The starting design is a nanobody modelled against TsaE, a gammaproteobacterial protein involved in making the tRNA modification threonylcarbamoyladenosine. It sits across the target's N-terminal strand and the helix that follows, using all three CDR loops and a little framework. The structures here are models, and every effect on binding is a prediction drawn from them, not a measurement.

Target sequence: MKKYLPSTEATEQFGAALWTLLPEKGVIFLQGDLGMGKTTLVRGFLRASGFKGAVKSPTFTLVEEYTLGERKIFHFDLYRLNDPEELEWIGIRDYFEQNCLCFIEWAERGTGFLPQPELIISLTAEGLGRNIRFNTVSHD

Starting nanobody: QVQLVESGGGLVQAGGSLRLSCAASGFTDELAIMAWYRQAPGKEREWVAAILESLGLTKYADSVKGRFTISRDNAKNTVYLQMNSLKPEDTAVYYCYVYDDTEYWGQGTQVTVSA

Structure prediction before any mutation:
Amino acid sequence: MKKYLPSTEATEQFGAALWTLLPEKGVIFLQGDLGMGKTTLVRGFLRASGFKGAVKSPTFTLVEEYTLGERKIFHFDLYRLNDPEELEWIGIRDYFEQNCLCFIEWAERGTGFLPQPELIISLTAEGLGRNIRFNTVSHD
Amino acid sequence: QVQLVESGGGLVQAGGSLRLSCAASGFTDELAIMAWYRQAPGKEREWVAAILESLGLTKYADSVKGRFTISRDNAKNTVYLQMNSLKPEDTAVYYCYVYDDTEYWGQGTQVTVSA
Repeated sequence: MKKYLPSTEATEQFGAALWTLLPEKGVIFLQGDLGMGKTTLVRGFLRASGFKGAVKSPTFTLVEEYTLGERKIFHFDLYRLNDPEELEWIGIRDYFEQNCLCFIEWAERGTGFLPQPELIISLTAEGLGRNIRFNTVSHD
Repeated sequence: QVQLVESGGGLVQAGGSLRLSCAASGFTDELAIMAWYRQAPGKEREWVAAILESLGLTKYADSVKGRFTISRDNAKNTVYLQMNSLKPEDTAVYYCYVYDDTEYWGQGTQVTVSA
């Protein structure tokens, strides 16, 4: 299943609409090449949730943390990860044990150290815009 | 151009039930996000429930969990909100929301729950 997003604004608005649907706890994988709008999608989500601060790409920081009342949202980018074992060094399991929703870009670089995602979201180029695709992981 | 028409609002006693309908004209794709929002007088608009039917995703605000059910009839391009065990604090104008190519809002339907 796919949807066409004609602009950055459309990607951000779709992210905002997803705020009403994504689970309050769990892991979401974000797939797509550099510049496909993964962080833009997360920005829309965070704006709709009421977060008012700057939303920064975690490419260089590995993780960005957002606190929304009693709820936490973590946004990881594993692009610069050299070895999946580095995730152990930062204590990544402690993040997944919290009452939080985690967005993870470039999750394949962390193979063996990440939980099964609730949802996989993929962005690919099409013409001047993007296609967004969803893969659900089996639920009961 | 997508237009949204809500219906099913009205006056009901506490503990009662209402079913809201939102008919969407025009095309909506299988990944359209549909939702209900509400706004009580003097308060900000708040989200109530959402559905992305093709992915089997539904979610509810804590204040309505277990009492409200959102559903979609794809053949009629219509989304419903079944509201049970209504309380006076559910009194509000209820707005249909659809995100497809952009966001669309209905005009609203009044729900009044008397004590």

Residues are numbered sequentially along each chain, without an antibody scheme. At the strand, the binder's L31 rests on the target's M1, K2, K3 and F134, while D29 and D100 form salt bridges with K3. Along the helix, the binder's I33 and Y99 cover the target's F14 and A17, and A50 and L52 meet its L21. Each round mutates the best design so far, called the parent.

Round 1 combines A50F, L52R and L55V in CDR2, and is predicted to destabilize the complex greatly. The original residues cover the target's T20, L21, M1 and F134, a largely nonpolar surface, and the variant has no reliable pose. Added bulk at 50, charge at 52 or shorter reach at 55 could each be responsible.

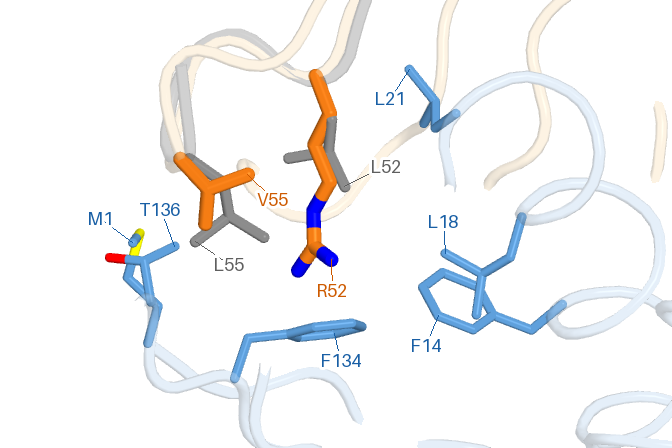
L52R and L55V, laid onto the parent's pose near the target's M1, L21 and F134, with old side chains gray, new ones orange and target residues blue. Only one of the repeated predictions is pictured each time, with dashes for its possible hydrogen bonds; the text follows the consensus of the predictions, so the two can differ.

In round 2, D29P, L57S and Y99S are expected to reduce affinity sharply. The model cannot place this variant with confidence. Proline cannot make D29's salt bridge to the target's K3, and serine lacks the ring that lay on its Q13, F14 and A17, though these effects cannot be separated.

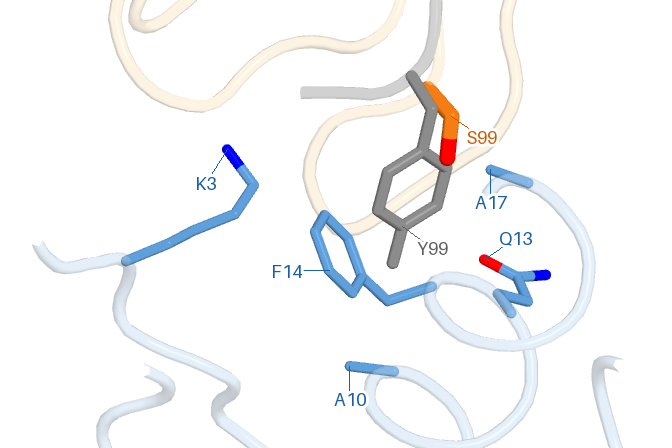
Y99S, overlaid on the parent's pose beside the target's A10, Q13, F14 and A17.

Round 3 tries L55R alone, and predicted affinity falls steeply. Leucine lay against the target's M1, F134 and T136; with arginine, no dependable pose emerges. This greasy patch probably offers little to compensate a charged group for the water it sheds.

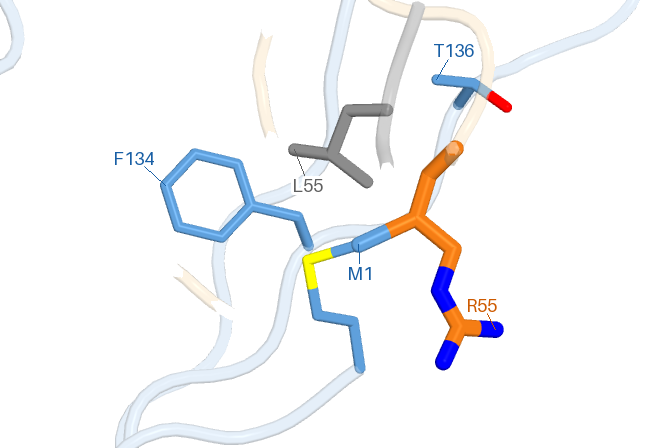
L55R with the target's M1, F134 and T136.

Round 4 brings T28S, M34L and Y99H, which together are expected to enhance affinity. The CDR1 positions, 28 and 34, make no lasting target contact before or after. In CDR3, histidine keeps a ring on the target's Q13, F14 and A17, trading tyrosine's hydrogen bond to the A10 backbone for one to Q13. The binder's K59 also gains a hydrogen bond to the target's W19 backbone and no longer sits near its like-charged R71. No single mutation can take the credit, and all three enter the new parent.

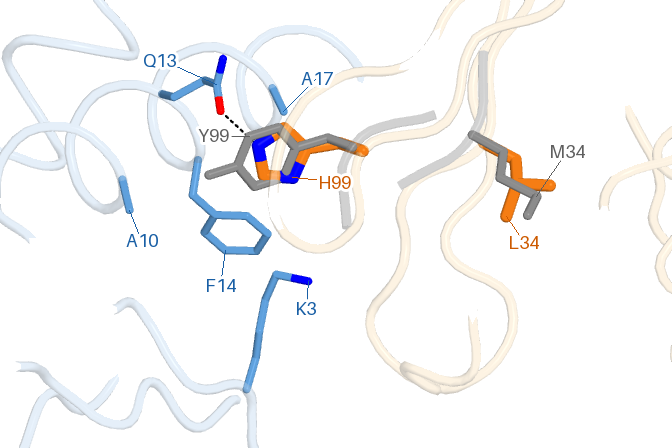
Y99H and M34L, with the target's K3, A10, Q13, F14 and A17.

L31W, in round 5, is predicted to destabilize the complex severely. Leucine fitted between the target's first residues and F134, whereas the tryptophan variant finds no convincing pose. The rigid indole is probably too large for that space.

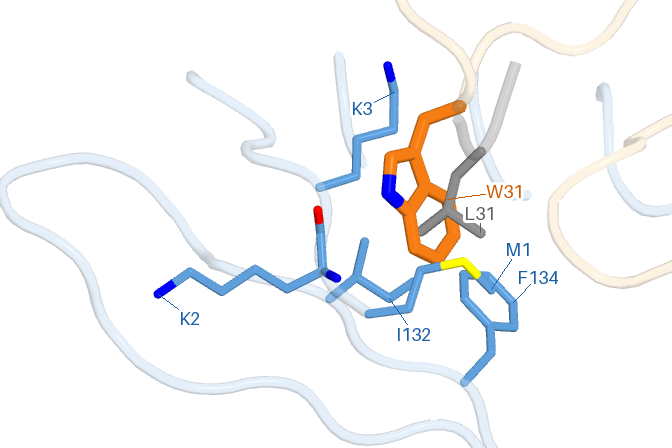
L31W among the target's M1, K2, K3, I132 and F134.

Round 6 pairs S54V with E103Y, and expected affinity drops. Valine touches the target's M1 as serine did, and tyrosine leans on the Q13 that glutamate only grazed. The binder's K59 is again close to the target's R71, a possible repulsion, but the contacts give no clear cause.

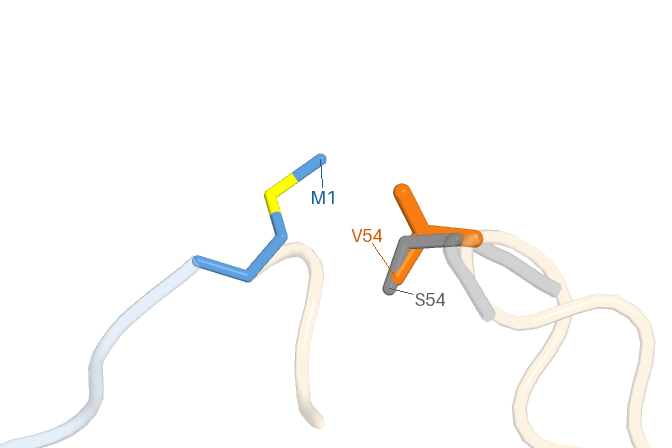
S54V next to the target's M1.

For round 7, CDR2 takes S54V, L55I and L57F, a set predicted to destabilize the complex. V54 stays on the target's M1, and F57 reaches its L21 and L119, where leucine only brushed L21. However, position 55 exchanges M1 for T136, and the binder's L31 loses the target's F134. The new packing may come at the expense of a better existing fit.

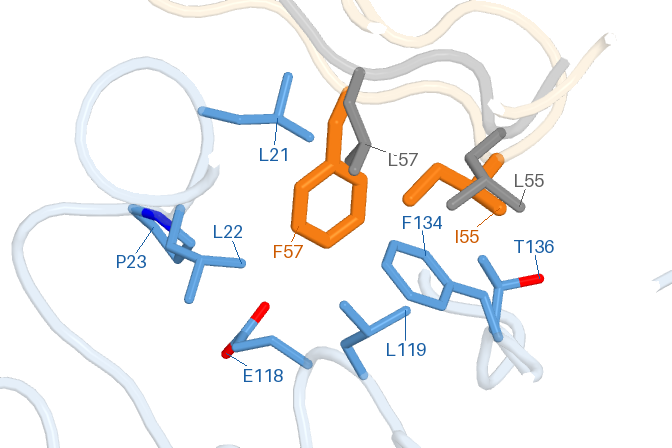
L55I and L57F near the target's L21, L119, F134 and T136.

Round 8's I51V is expected to leave affinity about the same. Both side chains only skim the target's L21, so removing a methyl group changes little at the interface. The parent keeps isoleucine.

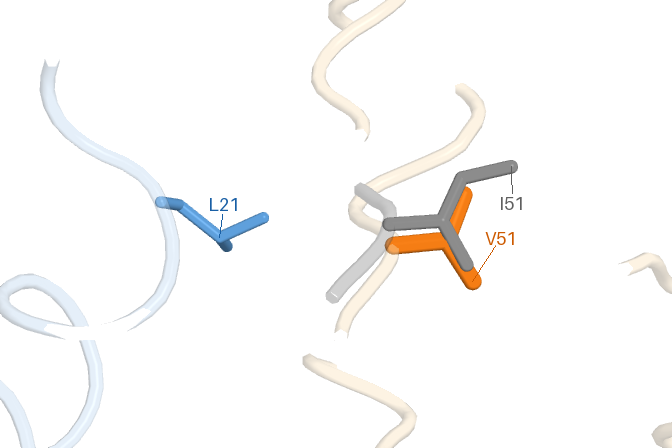
I51V and the target's L21.

With L31N and L55I, round 9 is expected to reduce affinity. Asparagine keeps the target's M1 and hydrogen bonds to its K2 backbone, but gives up packing on K2, K3 and F134. I55 retains leucine's partners. Elsewhere, the binder's H99 gains a hydrogen bond to the target's F14 backbone, and E30 leaves M1. The new polar bonds seem not to repay the lost packing, although I55 may share the blame.

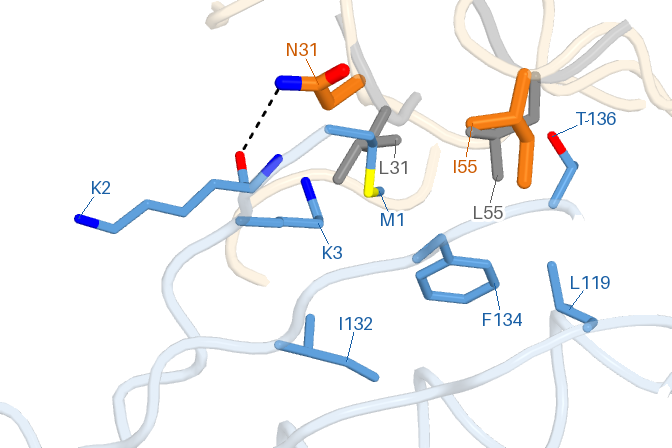
L31N and L55I, with target residues including M1, K2, K3 and F134.

Round 10 makes the single mutation H99F, which is predicted to stabilize the complex. Phenylalanine forgoes the hydrogen bond to the target's Q13, keeps the packing on Q13, F14 and A17, and extends it to L5. The binder's L31 also gains a backbone hydrogen bond to the target's K3. This hollow between strand and helix appears to value a nonpolar ring over a polar one. F99 joins the parent.

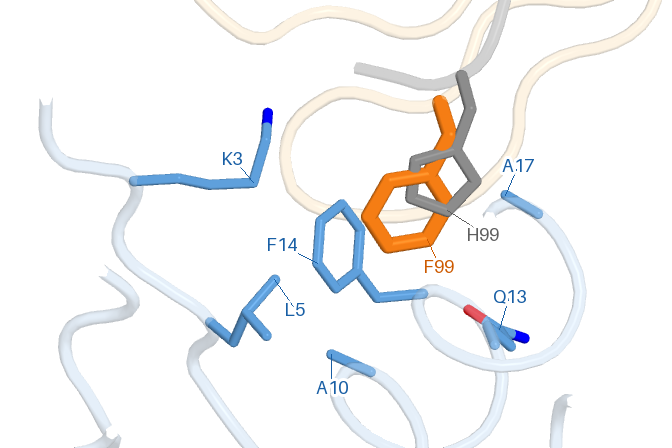
H99F amid the target's K3, L5, A10, Q13, F14 and A17.

A50L, L52E and L55M make up round 11, with a large predicted loss of affinity. The binding pose becomes uncertain. Leucine may crowd the target's T20 and L21, and glutamate would put a charge against L21. Methionine's effect at the target's M1 and F134 cannot be read separately.

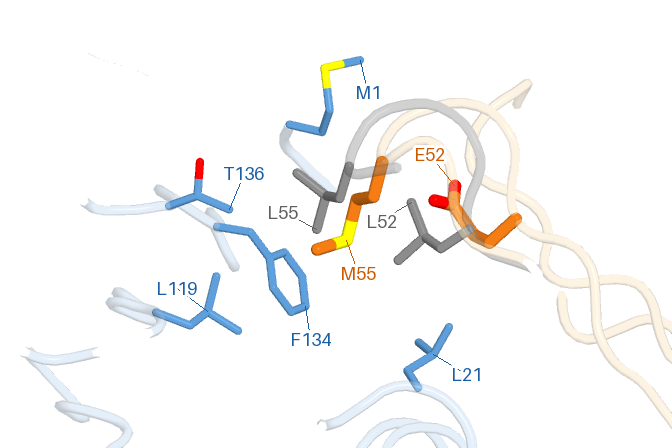
L55M and L52E near the target's M1, L21 and F134.

Round 12 introduces A50V and D101L, and the complex is predicted to be far less stable. Again there is no trustworthy pose. D101 only grazed the target's Y4, P6 and A10, while A50 sits directly on its T20 and L21. Even valine may be too big there, though losing the CDR3 aspartate could also matter.

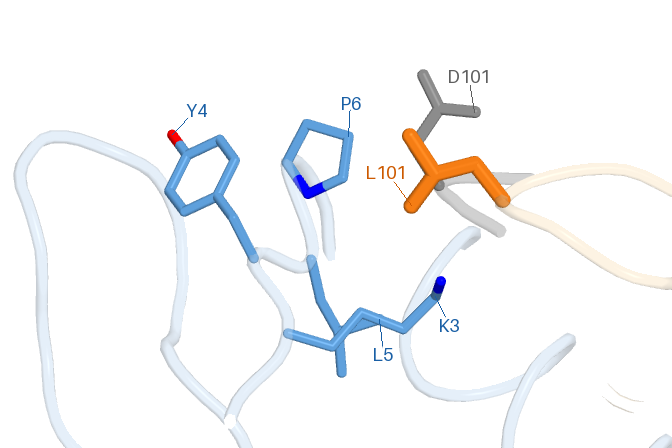
D101L beside the target's K3, Y4, L5 and P6.

In round 13, L52R, L55F and F99V are expected to reduce affinity heavily. The model settles on no clear arrangement. Plausible costs include a charge beside the target's L21, extra bulk at its M1 and F134, and the loss of the ring spanning its L5 and F14.

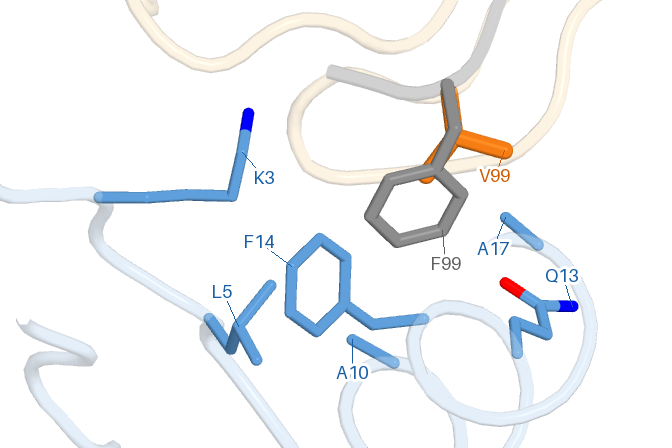
F99V, superposed on the parent's pose with the target's L5, Q13, F14 and A17.

Round 14 takes L55F on its own, and it is predicted to destabilize the complex. The ring keeps leucine's contacts with the target's M1 and F134 and adds L119 and T136. The contacts do not explain the loss, but they show that touching more residues need not mean fitting better.

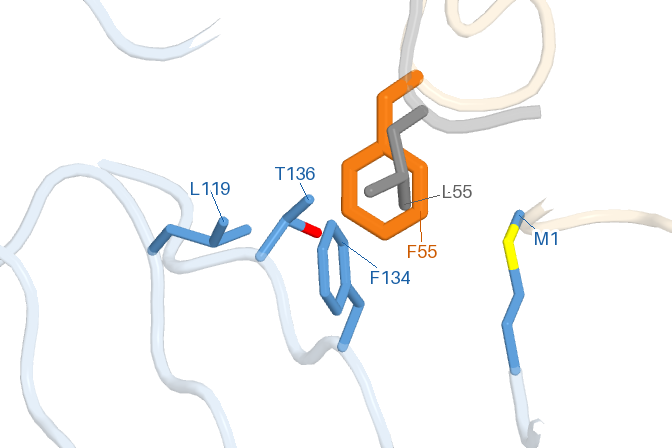
L55F with the target's M1, L119, F134 and T136.

D100E, in round 15, makes no appreciable difference to predicted affinity. The backbone hydrogen bond to the target's K3 survives, while the salt bridge goes and the binder's L55 slips off the target's M1. That salt bridge therefore looks dispensable in this setting. The parent retains aspartate.

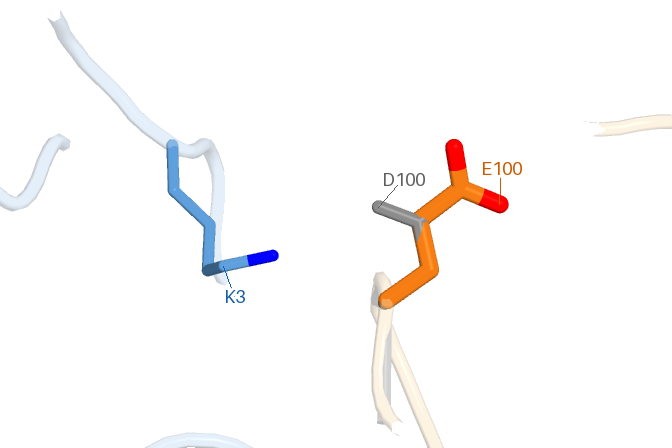
D100E and the target's K3.

Round 16 combines E30D, I51P and L52P, which are expected to weaken binding drastically. The parent's E30 rested on the target's M1 and its L52 on L21, but the variant cannot be positioned reliably. Consecutive prolines remove backbone hydrogen bond donors and could distort the strand leading into CDR2, obscuring any effect of the shorter acid.

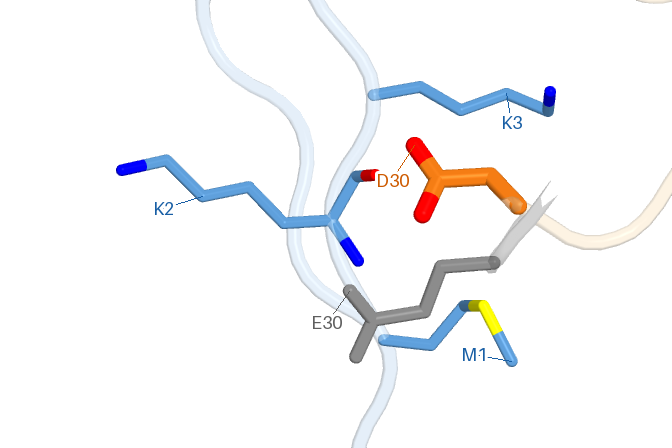
E30D near the target's M1, K2 and K3.

Round 17 tries L52M with E103N, and the pair is expected to enhance affinity. Methionine stays on the target's L21 and asparagine on its Q13. The visible change is in CDR1, where E30 now packs on the target's K2 and hydrogen bonds to the K2 backbone and, through its own backbone, to K3. Meanwhile the binder's L31 and K59 lose their hydrogen bonds to the target's K3 and W19. A subtle reseating on the strand may explain the gain. Both mutations are carried forward, their shares unknown.

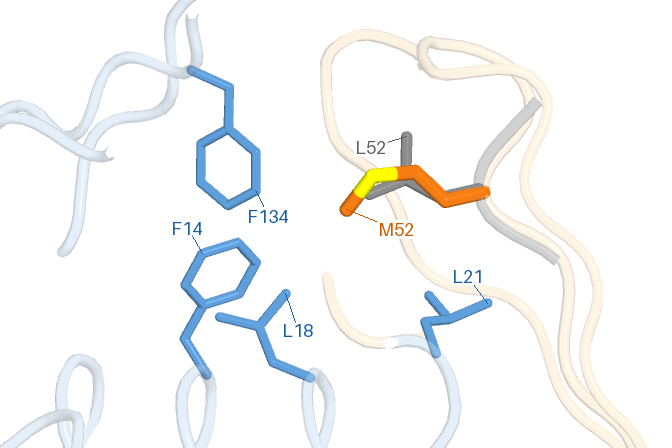
L52M with the target's F14, L18, L21 and F134.

In round 18, M52L, F99Y and D100E are predicted to destabilize the complex substantially. L52 still meets the target's L21. Tyrosine regains the hydrogen bond to its A10 backbone but loses L5, and glutamate drops the salt bridge to K3. The binder's E30 also loses its new hold on the strand. D29 bridges to the target's K3 and K59 bonds to its W19 again, apparently without compensating. Since D100E was neutral earlier, the other mutations or the combination are the likelier cause.

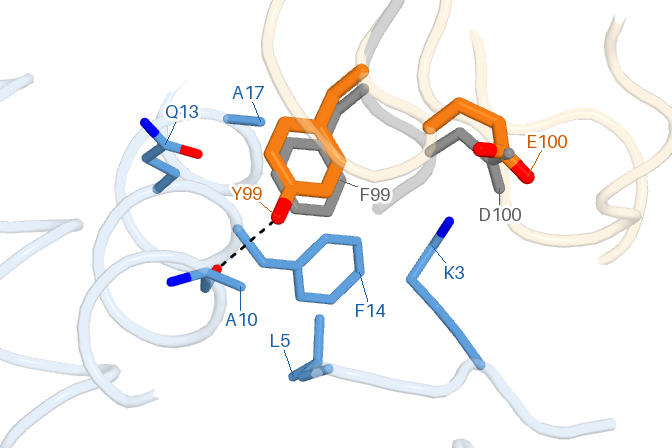
F99Y and D100E among the target's K3, L5, A10, Q13, F14 and A17.

The best design overall comes from round 17. It carries T28S, M34L, L52M, Y99F and E103N, and is predicted to bind far better than the start, with a confidently modelled interface.

Final nanobody: QVQLVESGGGLVQAGGSLRLSCAASGFSDELAILAWYRQAPGKEREWVAAIMESLGLTKYADSVKGRFTISRDNAKNTVYLQMNSLKPEDTAVYYCYVFDDTNYWGQGTQVTVSA

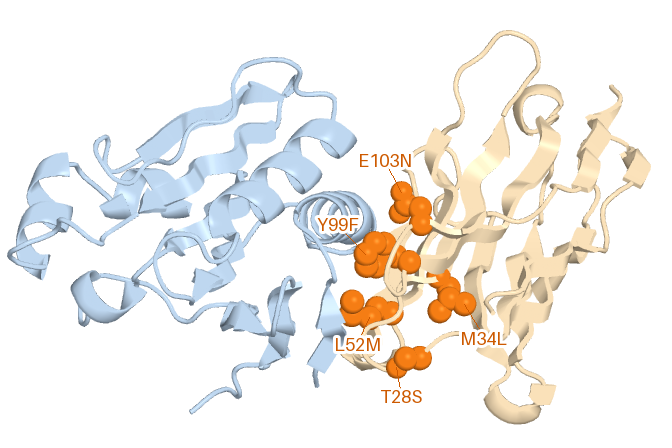
The whole final complex, with the target pale blue, the binder pale orange and side chains that differ from the start as orange spheres.

For this target, the predictions favor well-fitted nonpolar side chains, bordered by backbone hydrogen bonds to its N-terminal strand. The binder does best with phenylalanine at 99, over the target's L5, Q13, F14 and A17, and with leucines at 31 and 55, against its M1 and F134. The binder's E30 and D100 hold the strand at K2 and K3. Its I33, W47 and K59 line the helix throughout, although they were never varied.

Around the target's L21, the predictions favor alanine at binder position 50 and methionine or leucine at 52, with the caveat that these positions changed only alongside others. The clearest things to avoid are tryptophan at 31 and arginine or phenylalanine at 55. On less direct evidence, avoid a polar residue at 31, a larger one at 50, charge or proline at 52, and a small side chain at 99.